Client: What is the starting design, and how does it sit on its target?

Consultant: It is a nanobody against the UPF0102 protein BSPP4475_07760 from the Terrabacteria group, possibly just one domain of it. All structures and binding effects here come from computation rather than measurement.

Client: These are the sequences, numbered sequentially rather than by an antibody scheme.

Target: MSHRRRALGQRGEQIAALFLQQKGYRVIERNVRTRQGEIDLIAWDGDVLVFVEVRTRTSTAYGTAAESVTWRKQRKLRELALAYLQHYEKSVPRFRFDVVAICCRPDQSPEIEHITHAF

Starting nanobody: QVQLVETGGGLVQPGGSLRLSCTASGFTVSLAINTWYRQAPGKQRELVAVITGKEARTNYTDSVRGRFTISRDNTKNMVYLQMNSLKPEDTAVYYCNVFLVDSWGQGTQVTVSS

In silico complex, binder last:
């Protein structure tokens, strides 16, 4: 992973965290690295623990940001989430997976899109 | 080539106000995600405020919400940070940036002290 791409990803995650906090989410983890992979953000939305994938899009050729998360990535994130939940000290009655997309397409106004229950 | 120049910093007493300006060239501010960051001595650079393009939606870190306002002037291609009710904790070098740009200007120093 290039230094430039990693720095862009980190800045995107910072923007997404602010966006979620302003919506009332309580962000509890950022850039959680495990032996099996990385989770971008973890936050509470009330009593629902939310695992958040942050995506940056700069192309006009693709569908929604949720559609760009491959089935393989979705499965990996579910595995990471279950591993995280195994050692979490509190009861977690519900959890879900969201996507926050930062869309910066040429000649179009940029958007930050939050897709709840993305997969 | 994208260039960002920050101005408007200075020394101000607690409770005072400052308005920072970001002069942008090489891109159109209304087509970008514009941000303000700050870096206090010995600390990491932190995101303070965001303004998105089309709807001019704004987001702030908790410590400045209600006191700082990010805005832009599309005709002048400028981004602003209005800082009110300043506290000593706001002392830092402030940088404007655009999400996709991986370079930083020199920033502008804000010092809040009695």
């Amino acid at each position: 992973m290039s230094h430039r791409r990693r720095a862009l990803g980190q800045r995107g995650e910072q923007i997404a965290a602010l966006f979620l906090q302003q919506k009332g989410y309580r962000v509890i983890e950022r850039n959680v690295r495990t032996r099996q992979g990385e989770i971008d953000l973890i936050a509470w939305d009330g009593d629902v623990l939310v695992f958040v994938e942050v995506r940056t899009r700069t192309s006009t050729a693709y569908g929604t940001a949720a559609e760009s998360v491959t089935w393989r990535k979705q499965r990996k994130l579910r595995e990471l989430a279950l591993a995280y939940l195994q050692h979490y000290e509190k009861s977690v009655p519900r959890f879900r997976f969201d996507v926050v997309a930062i869309c910066c397409r040429p000649d179009q106004s940029p958007e930050i899109e939050h897709i709840t229950h993305a997969f | 080539q994208v260039q960002l120049v920050e101005t408007g910093g200075g020394l101000v007493q607690p409770g005072g106000s400052l308005r920072l300006s970001c002069t942008a060239s090489g891109f159109t501010v209304s087509l970008a995600i514009n941000t303000w960051y700050r870096q206090a001595p010995g600390k990491q650079r932190e995101l303070v405020a965001v303004i998105t393009g089309k709807e001019a939606r704004t987001n702030y870190t908790d410590s400045v919400r209600g006191r700082f306002t990010i805005s832009r002037d599309n005709t002048k291609n400028m981004v602003y940070l209005q800082m009110n009710s300043l506290k000593p904790e706001d002392t830092a070098v402030y940088y404007c940036n655009v999400f996709l740009v991986d370079s930083w200007g020199q920033g502008t120093q804000v010092t809040v002290s009695s």

Consultant: The nanobody's CDR3 loop meets a target helix, with Phe99 lying between that helix and nearby strands. Its framework and CDR2 follow the helix from the target's Gln14 to Gln22, while CDR1 and CDR2 reach the target's loop and strand around Pro110.

Client: The first trial changes the binder's valine 50 to proline, in CDR2. What happens?

Consultant: It is a large predicted loss. Valine only grazes the target's Ile15 and Leu18, and with proline the model cannot place the binder reliably. Proline restricts the backbone and lacks an amide hydrogen, so it may disturb the nanobody's own structure.

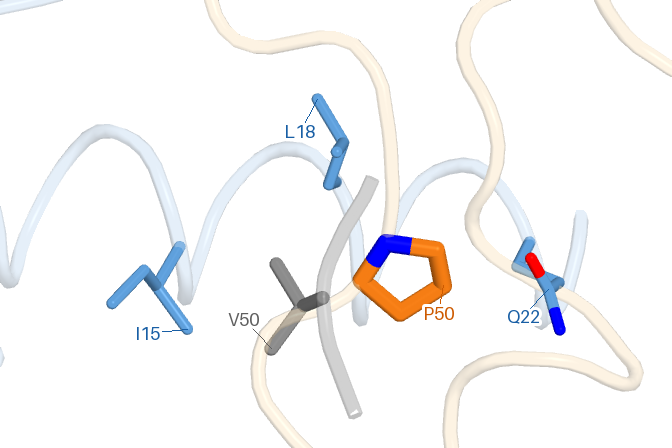
Valine 50 to proline, overlaid on the earlier pose near target Ile15, Leu18 and Gln22, with the old side chain gray, the new orange and target residues blue. The close-ups each come from a single predicted structure, whose polar contacts are dashed; the discussion ignores those that don't recur across predictions.

Client: What about aspartate 102 to glycine, in CDR3?

Consultant: The design is predicted to bind far worse, with no dependable pose. Aspartate forms a salt bridge with the target's Arg11. Glycine removes that charge and loosens the backbone, and either could matter.

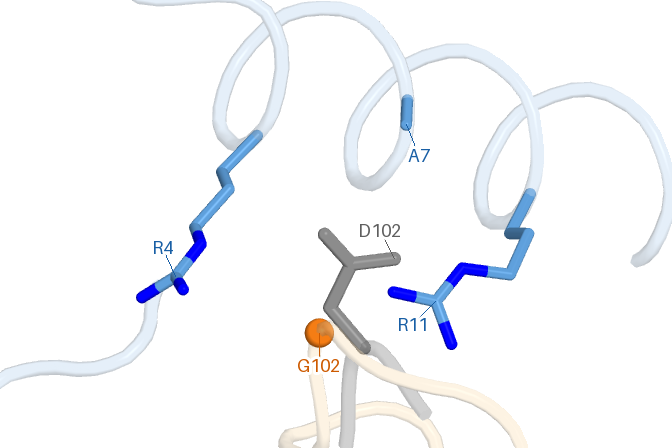
Aspartate 102 to glycine, with target Arg4, Ala7 and Arg11.

Client: And phenylalanine 99 to leucine, in the same loop?

Consultant: By the model, this variant is much less likely to bind. The ring touches the target's Leu8, Arg11, Gly12, Ile15, Thr56, Ile102 and Cys104. The smaller leucine may fill that space poorly, though its pose is too uncertain to tell. The starting design stays.

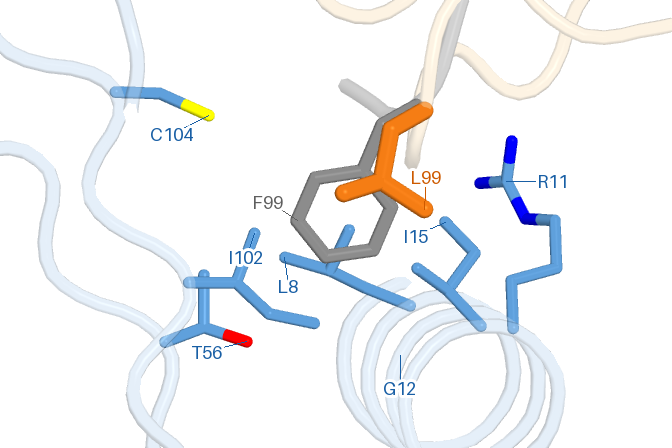
Phenylalanine 99 to leucine, overlaid on the earlier pose near target Leu8, Arg11, Ile15 and Ile102.

Client: How does valine 101 to glutamate fare, also in CDR3?

Consultant: That gives a predicted gain and becomes the best design so far. Both residues hydrogen-bond to the target's Arg11 through their backbone, and the binder's Thr52 now touches the target's Pro110. A negative charge may suit this arginine-rich helix, but no new salt bridge appears to confirm that.

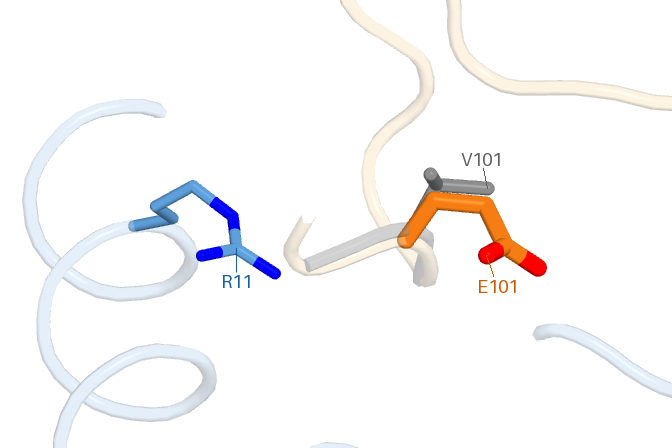
Valine 101 to glutamate, with target Arg11.

Client: Keeping Glu101, what does asparagine 59 to leucine do in CDR2?

Consultant: It is predicted to bind better and is carried forward. In the preceding design, asparagine rests against the target's Leu18 and Gln22; leucine also reaches Phe19. A nonpolar side chain plausibly suits this greasy helix face, even though the binder's Thr52 loses its new contact.

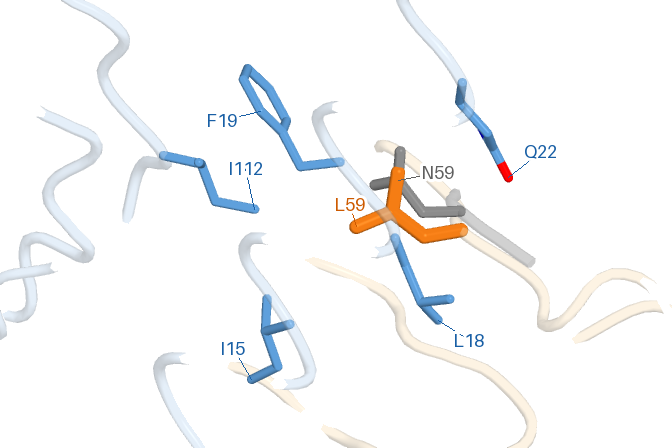
Asparagine 59 to leucine, with target Leu18, Phe19 and Gln22.

Client: Next is glycine 53 to arginine, in CDR2.

Consultant: The result is a predicted loss. Glycine just brushes the target's Ser109 and Pro110. Arginine hydrogen-bonds to the backbone of the target's Arg105, Pro106 and Gln108 and forms a salt bridge with Glu111. However, the binder's Ile33 leaves the target's Pro110, and its Lys54 loses a backbone hydrogen bond to the target's Ser109. The new bonds seem not to repay that disruption.

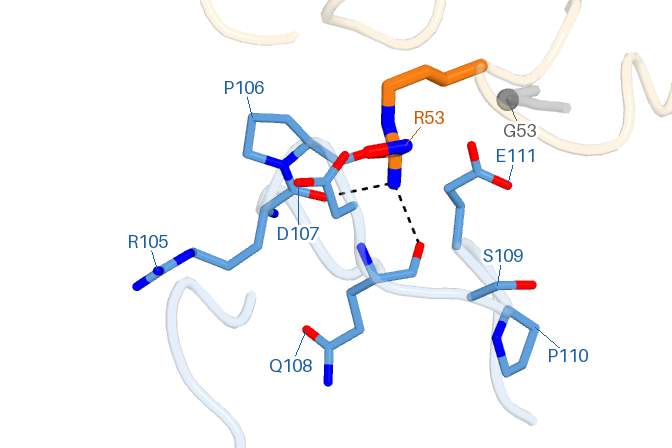
Glycine 53 to arginine, with target Arg105, Pro106, Gln108 and Glu111.

Client: What comes of leucine 31 to alanine, in CDR1?

Consultant: Predicted binding is about the same, so leucine stays. Either residue only skims the target's Pro110, which suggests that the larger side chain contributes little in this design.

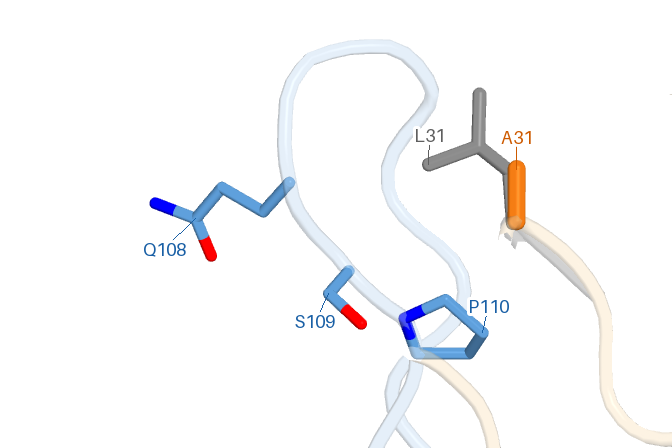
Leucine 31 to alanine, with target Gln108, Ser109 and Pro110.

Client: And glycine 53 to lysine?

Consultant: This is less likely to bind, by the model. Lysine hydrogen-bonds to the backbone of the target's Arg105 and engages Glu111, which the binder's Thr52 now touches too. But the binder's Ile33 and Lys54 lose the same contacts as with arginine. Long, positive side chains here apparently unsettle the fit against the target's loop.

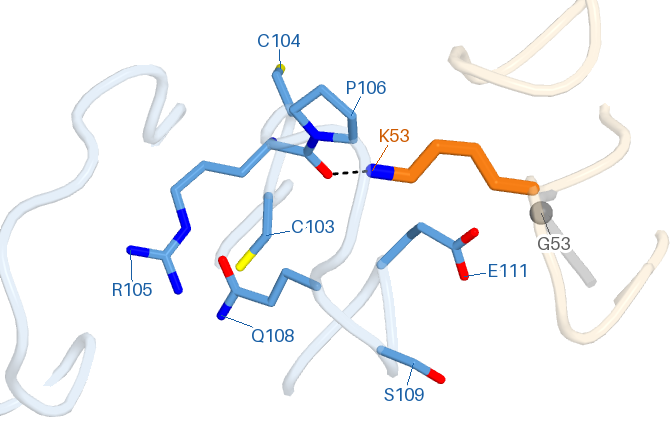
Glycine 53 to lysine, with target Arg105, Ser109 and Glu111.

Client: How about isoleucine 33 to tryptophan, in CDR1?

Consultant: The variant is predicted to bind worse. Isoleucine leans on the target's Pro110. Tryptophan spreads over Ile15, Ile102, Pro110, Glu111 and Ile112 and hydrogen-bonds to the Pro110 backbone. Yet the binder's Lys54 again loses its bond to the target's Ser109, so the bulk may push neighbors out of place.

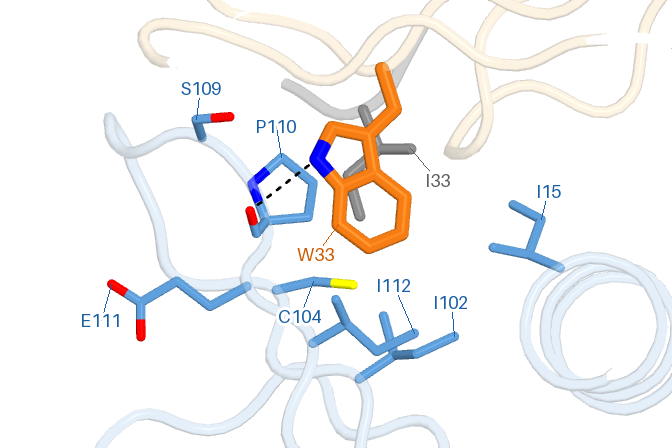
Isoleucine 33 to tryptophan, with target Ile15, Ile102, Pro110 and Ile112.

Client: What does phenylalanine 99 to leucine do now, with Glu101 and Leu59 present?

Consultant: This time the prediction is essentially unchanged. Leucine keeps the target's Leu8, Arg11 and Ile15, including a backbone hydrogen bond to Arg11, but gives up Gly12, Thr56, Ile102 and Cys104. Meanwhile, the binder's Ile33 reaches the target's Cys104, and its Asp102 gains a salt bridge with the target's Arg4. These may compensate, so the ring's importance seems to depend on the rest of the design. Phenylalanine stays.

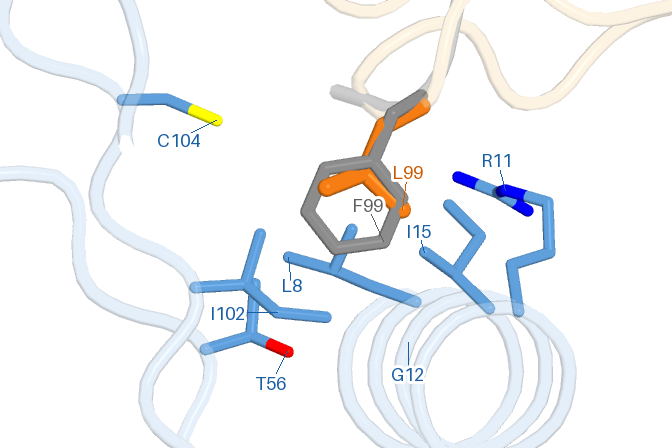
Phenylalanine 99 to leucine, with target Leu8, Arg11, Ile15 and Cys104.

Client: What about leucine 59 to valine?

Consultant: It brings neither a predicted gain nor a loss, and leucine remains. Valine covers the same Leu18, Phe19 and Gln22 on the target, so a smaller nonpolar group appears sufficient. New contacts elsewhere, including a backbone hydrogen bond between the binder's Gly53 and the target's Pro110, bring no net benefit.

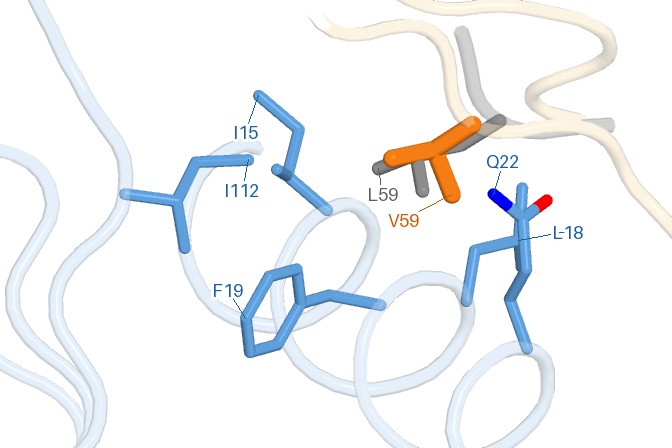
Leucine 59 to valine, with target Leu18, Phe19 and Gln22.

Client: And glutamate 101 to aspartate?

Consultant: The model finds it about as likely to bind, so glutamate is kept. In this design, either residue makes only glancing contact with the target's Arg11. That fits the idea that charge matters more than reach here, without proving it.

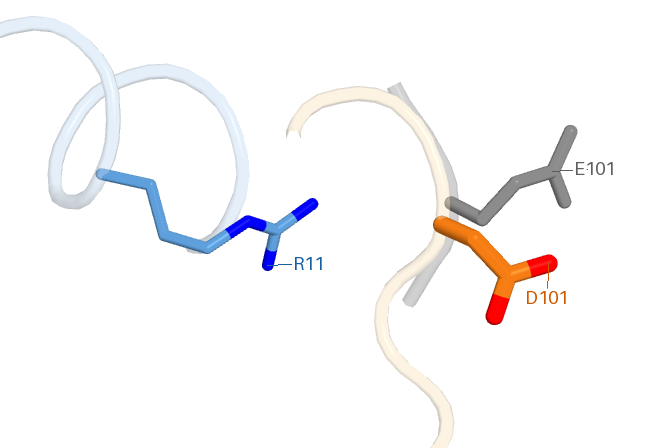
Glutamate 101 to aspartate, with target Arg11.

Client: How does threonine 52 to tyrosine turn out, in CDR2?

Consultant: It is a predicted gain, making this the best design so far. Threonine touches the target's Ile112, while tyrosine lies against both Glu111 and Ile112. The binder's Ser30 also gains a backbone hydrogen bond to the target's Ser109, and its Leu31 meets the target's Gln108. The broad ring probably covers the strand better and may help seat CDR1.

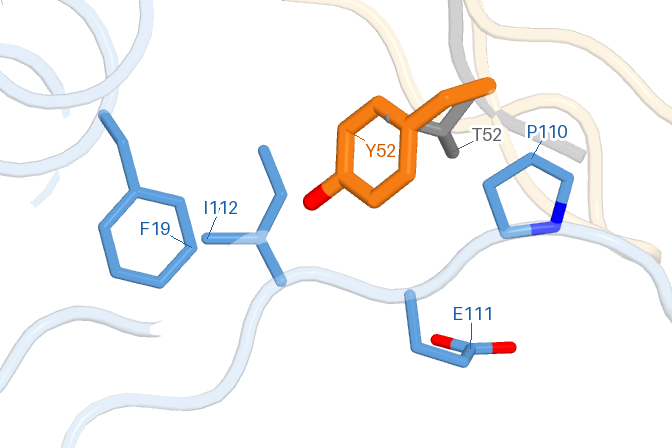
Threonine 52 to tyrosine, with target Phe19, Pro110, Glu111 and Ile112.

Client: With Tyr52 in place, what does leucine 59 to glycine do?

Consultant: It is predicted to bind worse. Glycine loses the target's Phe19 and scarcely reaches Leu18 and Gln22, while the binder's Tyr60 loses its backbone hydrogen bond to the target's Gln22. Taken with valine, this suggests the position needs some nonpolar bulk.

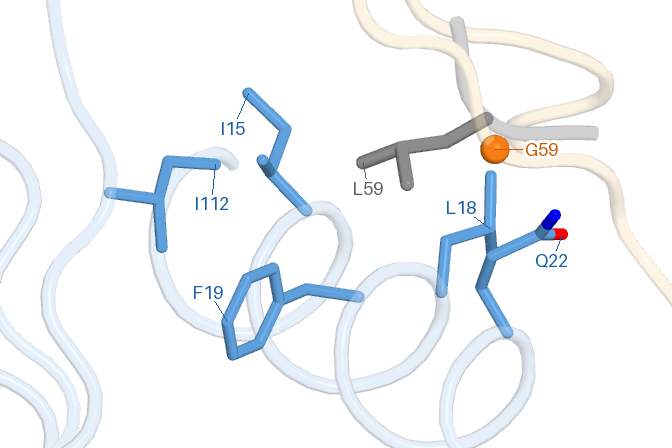
Leucine 59 to glycine, with target Leu18, Phe19 and Gln22.

Client: And tyrosine 52 to asparagine?

Consultant: That edit yields a predicted loss. Asparagine touches the target's Pro110 instead of Glu111 and Ile112. The binder's Lys54 settles against the target's Ser109, but the CDR1 contacts that came with tyrosine vanish. A small polar side chain seems unable to replace the ring.

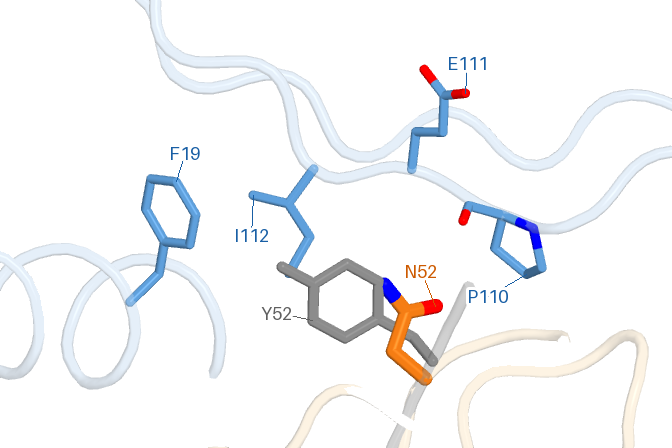
Tyrosine 52 to asparagine, with target Pro110, Glu111 and Ile112.

Client: What about phenylalanine 99 to leucine in the design carrying Tyr52?

Consultant: Predicted binding holds about level, and phenylalanine is retained. Leucine again keeps the target's Leu8, Arg11 and Ile15 while losing the ring's other contacts. The binder's Asp102 again pairs with the target's Arg4, possibly offsetting that.

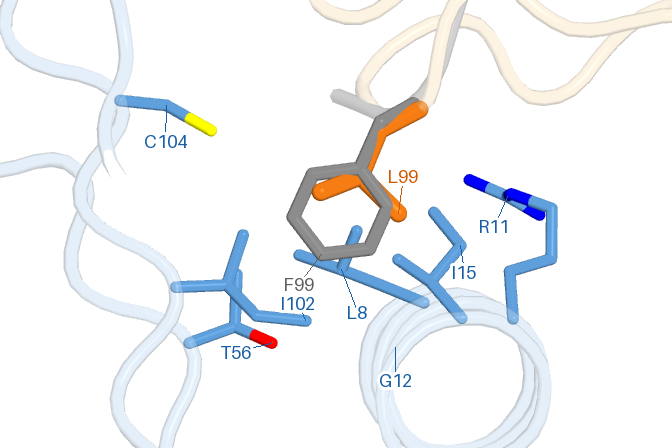
Phenylalanine 99 to leucine, with target Leu8, Arg11, Ile15 and Ile102.

Client: And tyrosine 52 to tryptophan?

Consultant: There is little predicted difference, so tyrosine stays. Tryptophan keeps the target's Glu111 and Ile112 and adds Phe19 and Pro110, but the binder's Ser30 loses its bond to the target's Ser109. These changes may cancel, leaving either ring suitable.

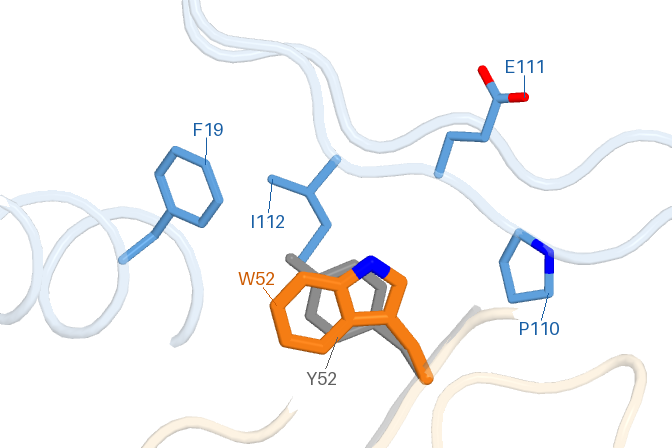
Tyrosine 52 to tryptophan, with target Phe19, Pro110, Glu111 and Ile112.

Client: Which design is best overall?

Consultant: The one combining valine 101 to glutamate, asparagine 59 to leucine and threonine 52 to tyrosine. It is predicted to bind far better than the start, and its modelled interface is confident.

Final nanobody: QVQLVETGGGLVQPGGSLRLSCTASGFTVSLAINTWYRQAPGKQRELVAVIYGKEARTLYTDSVRGRFTISRDNTKNMVYLQMNSLKPEDTAVYYCNVFLEDSWGQGTQVTVSS

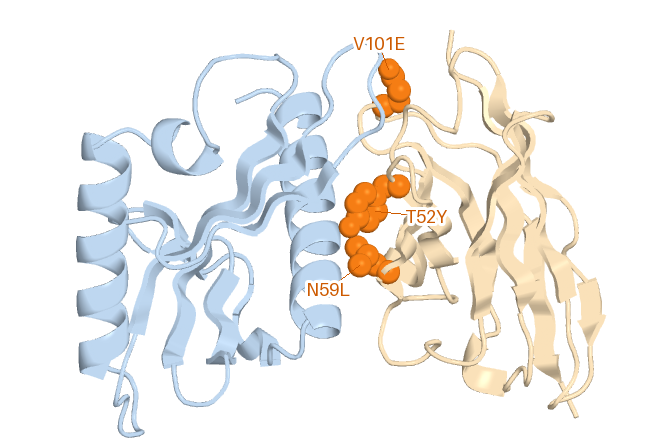
The whole final complex, with the target pale blue, the binder pale orange and the side chains that differ from the start as orange spheres.

Client: So what does this target want from a binder?

Consultant: The predictions favor an aromatic ring at binder position 52, against the target's Glu111 and Ile112, and leucine or valine at 59, against its Leu18, Phe19 and Gln22. Near the target's Arg11, they favor Asp102 for its salt bridge and an acidic residue at 101. Phenylalanine is the safer choice at 99, since leucine is tolerated only in the improved designs.

The binder's Tyr37 and Leu47 also hold the helix, and its Arg57 pairs with the target's Glu111, though no trial tests them. The predictions argue against proline at 50, glycine at 59 or 102, asparagine at 52, arginine or lysine at 53, and tryptophan at 33. Those edits at 53 and 33 add contacts yet cost the backbone bond from the binder's Lys54 to the target's Ser109, so the model seems to favor added bulk only where the existing fit survives.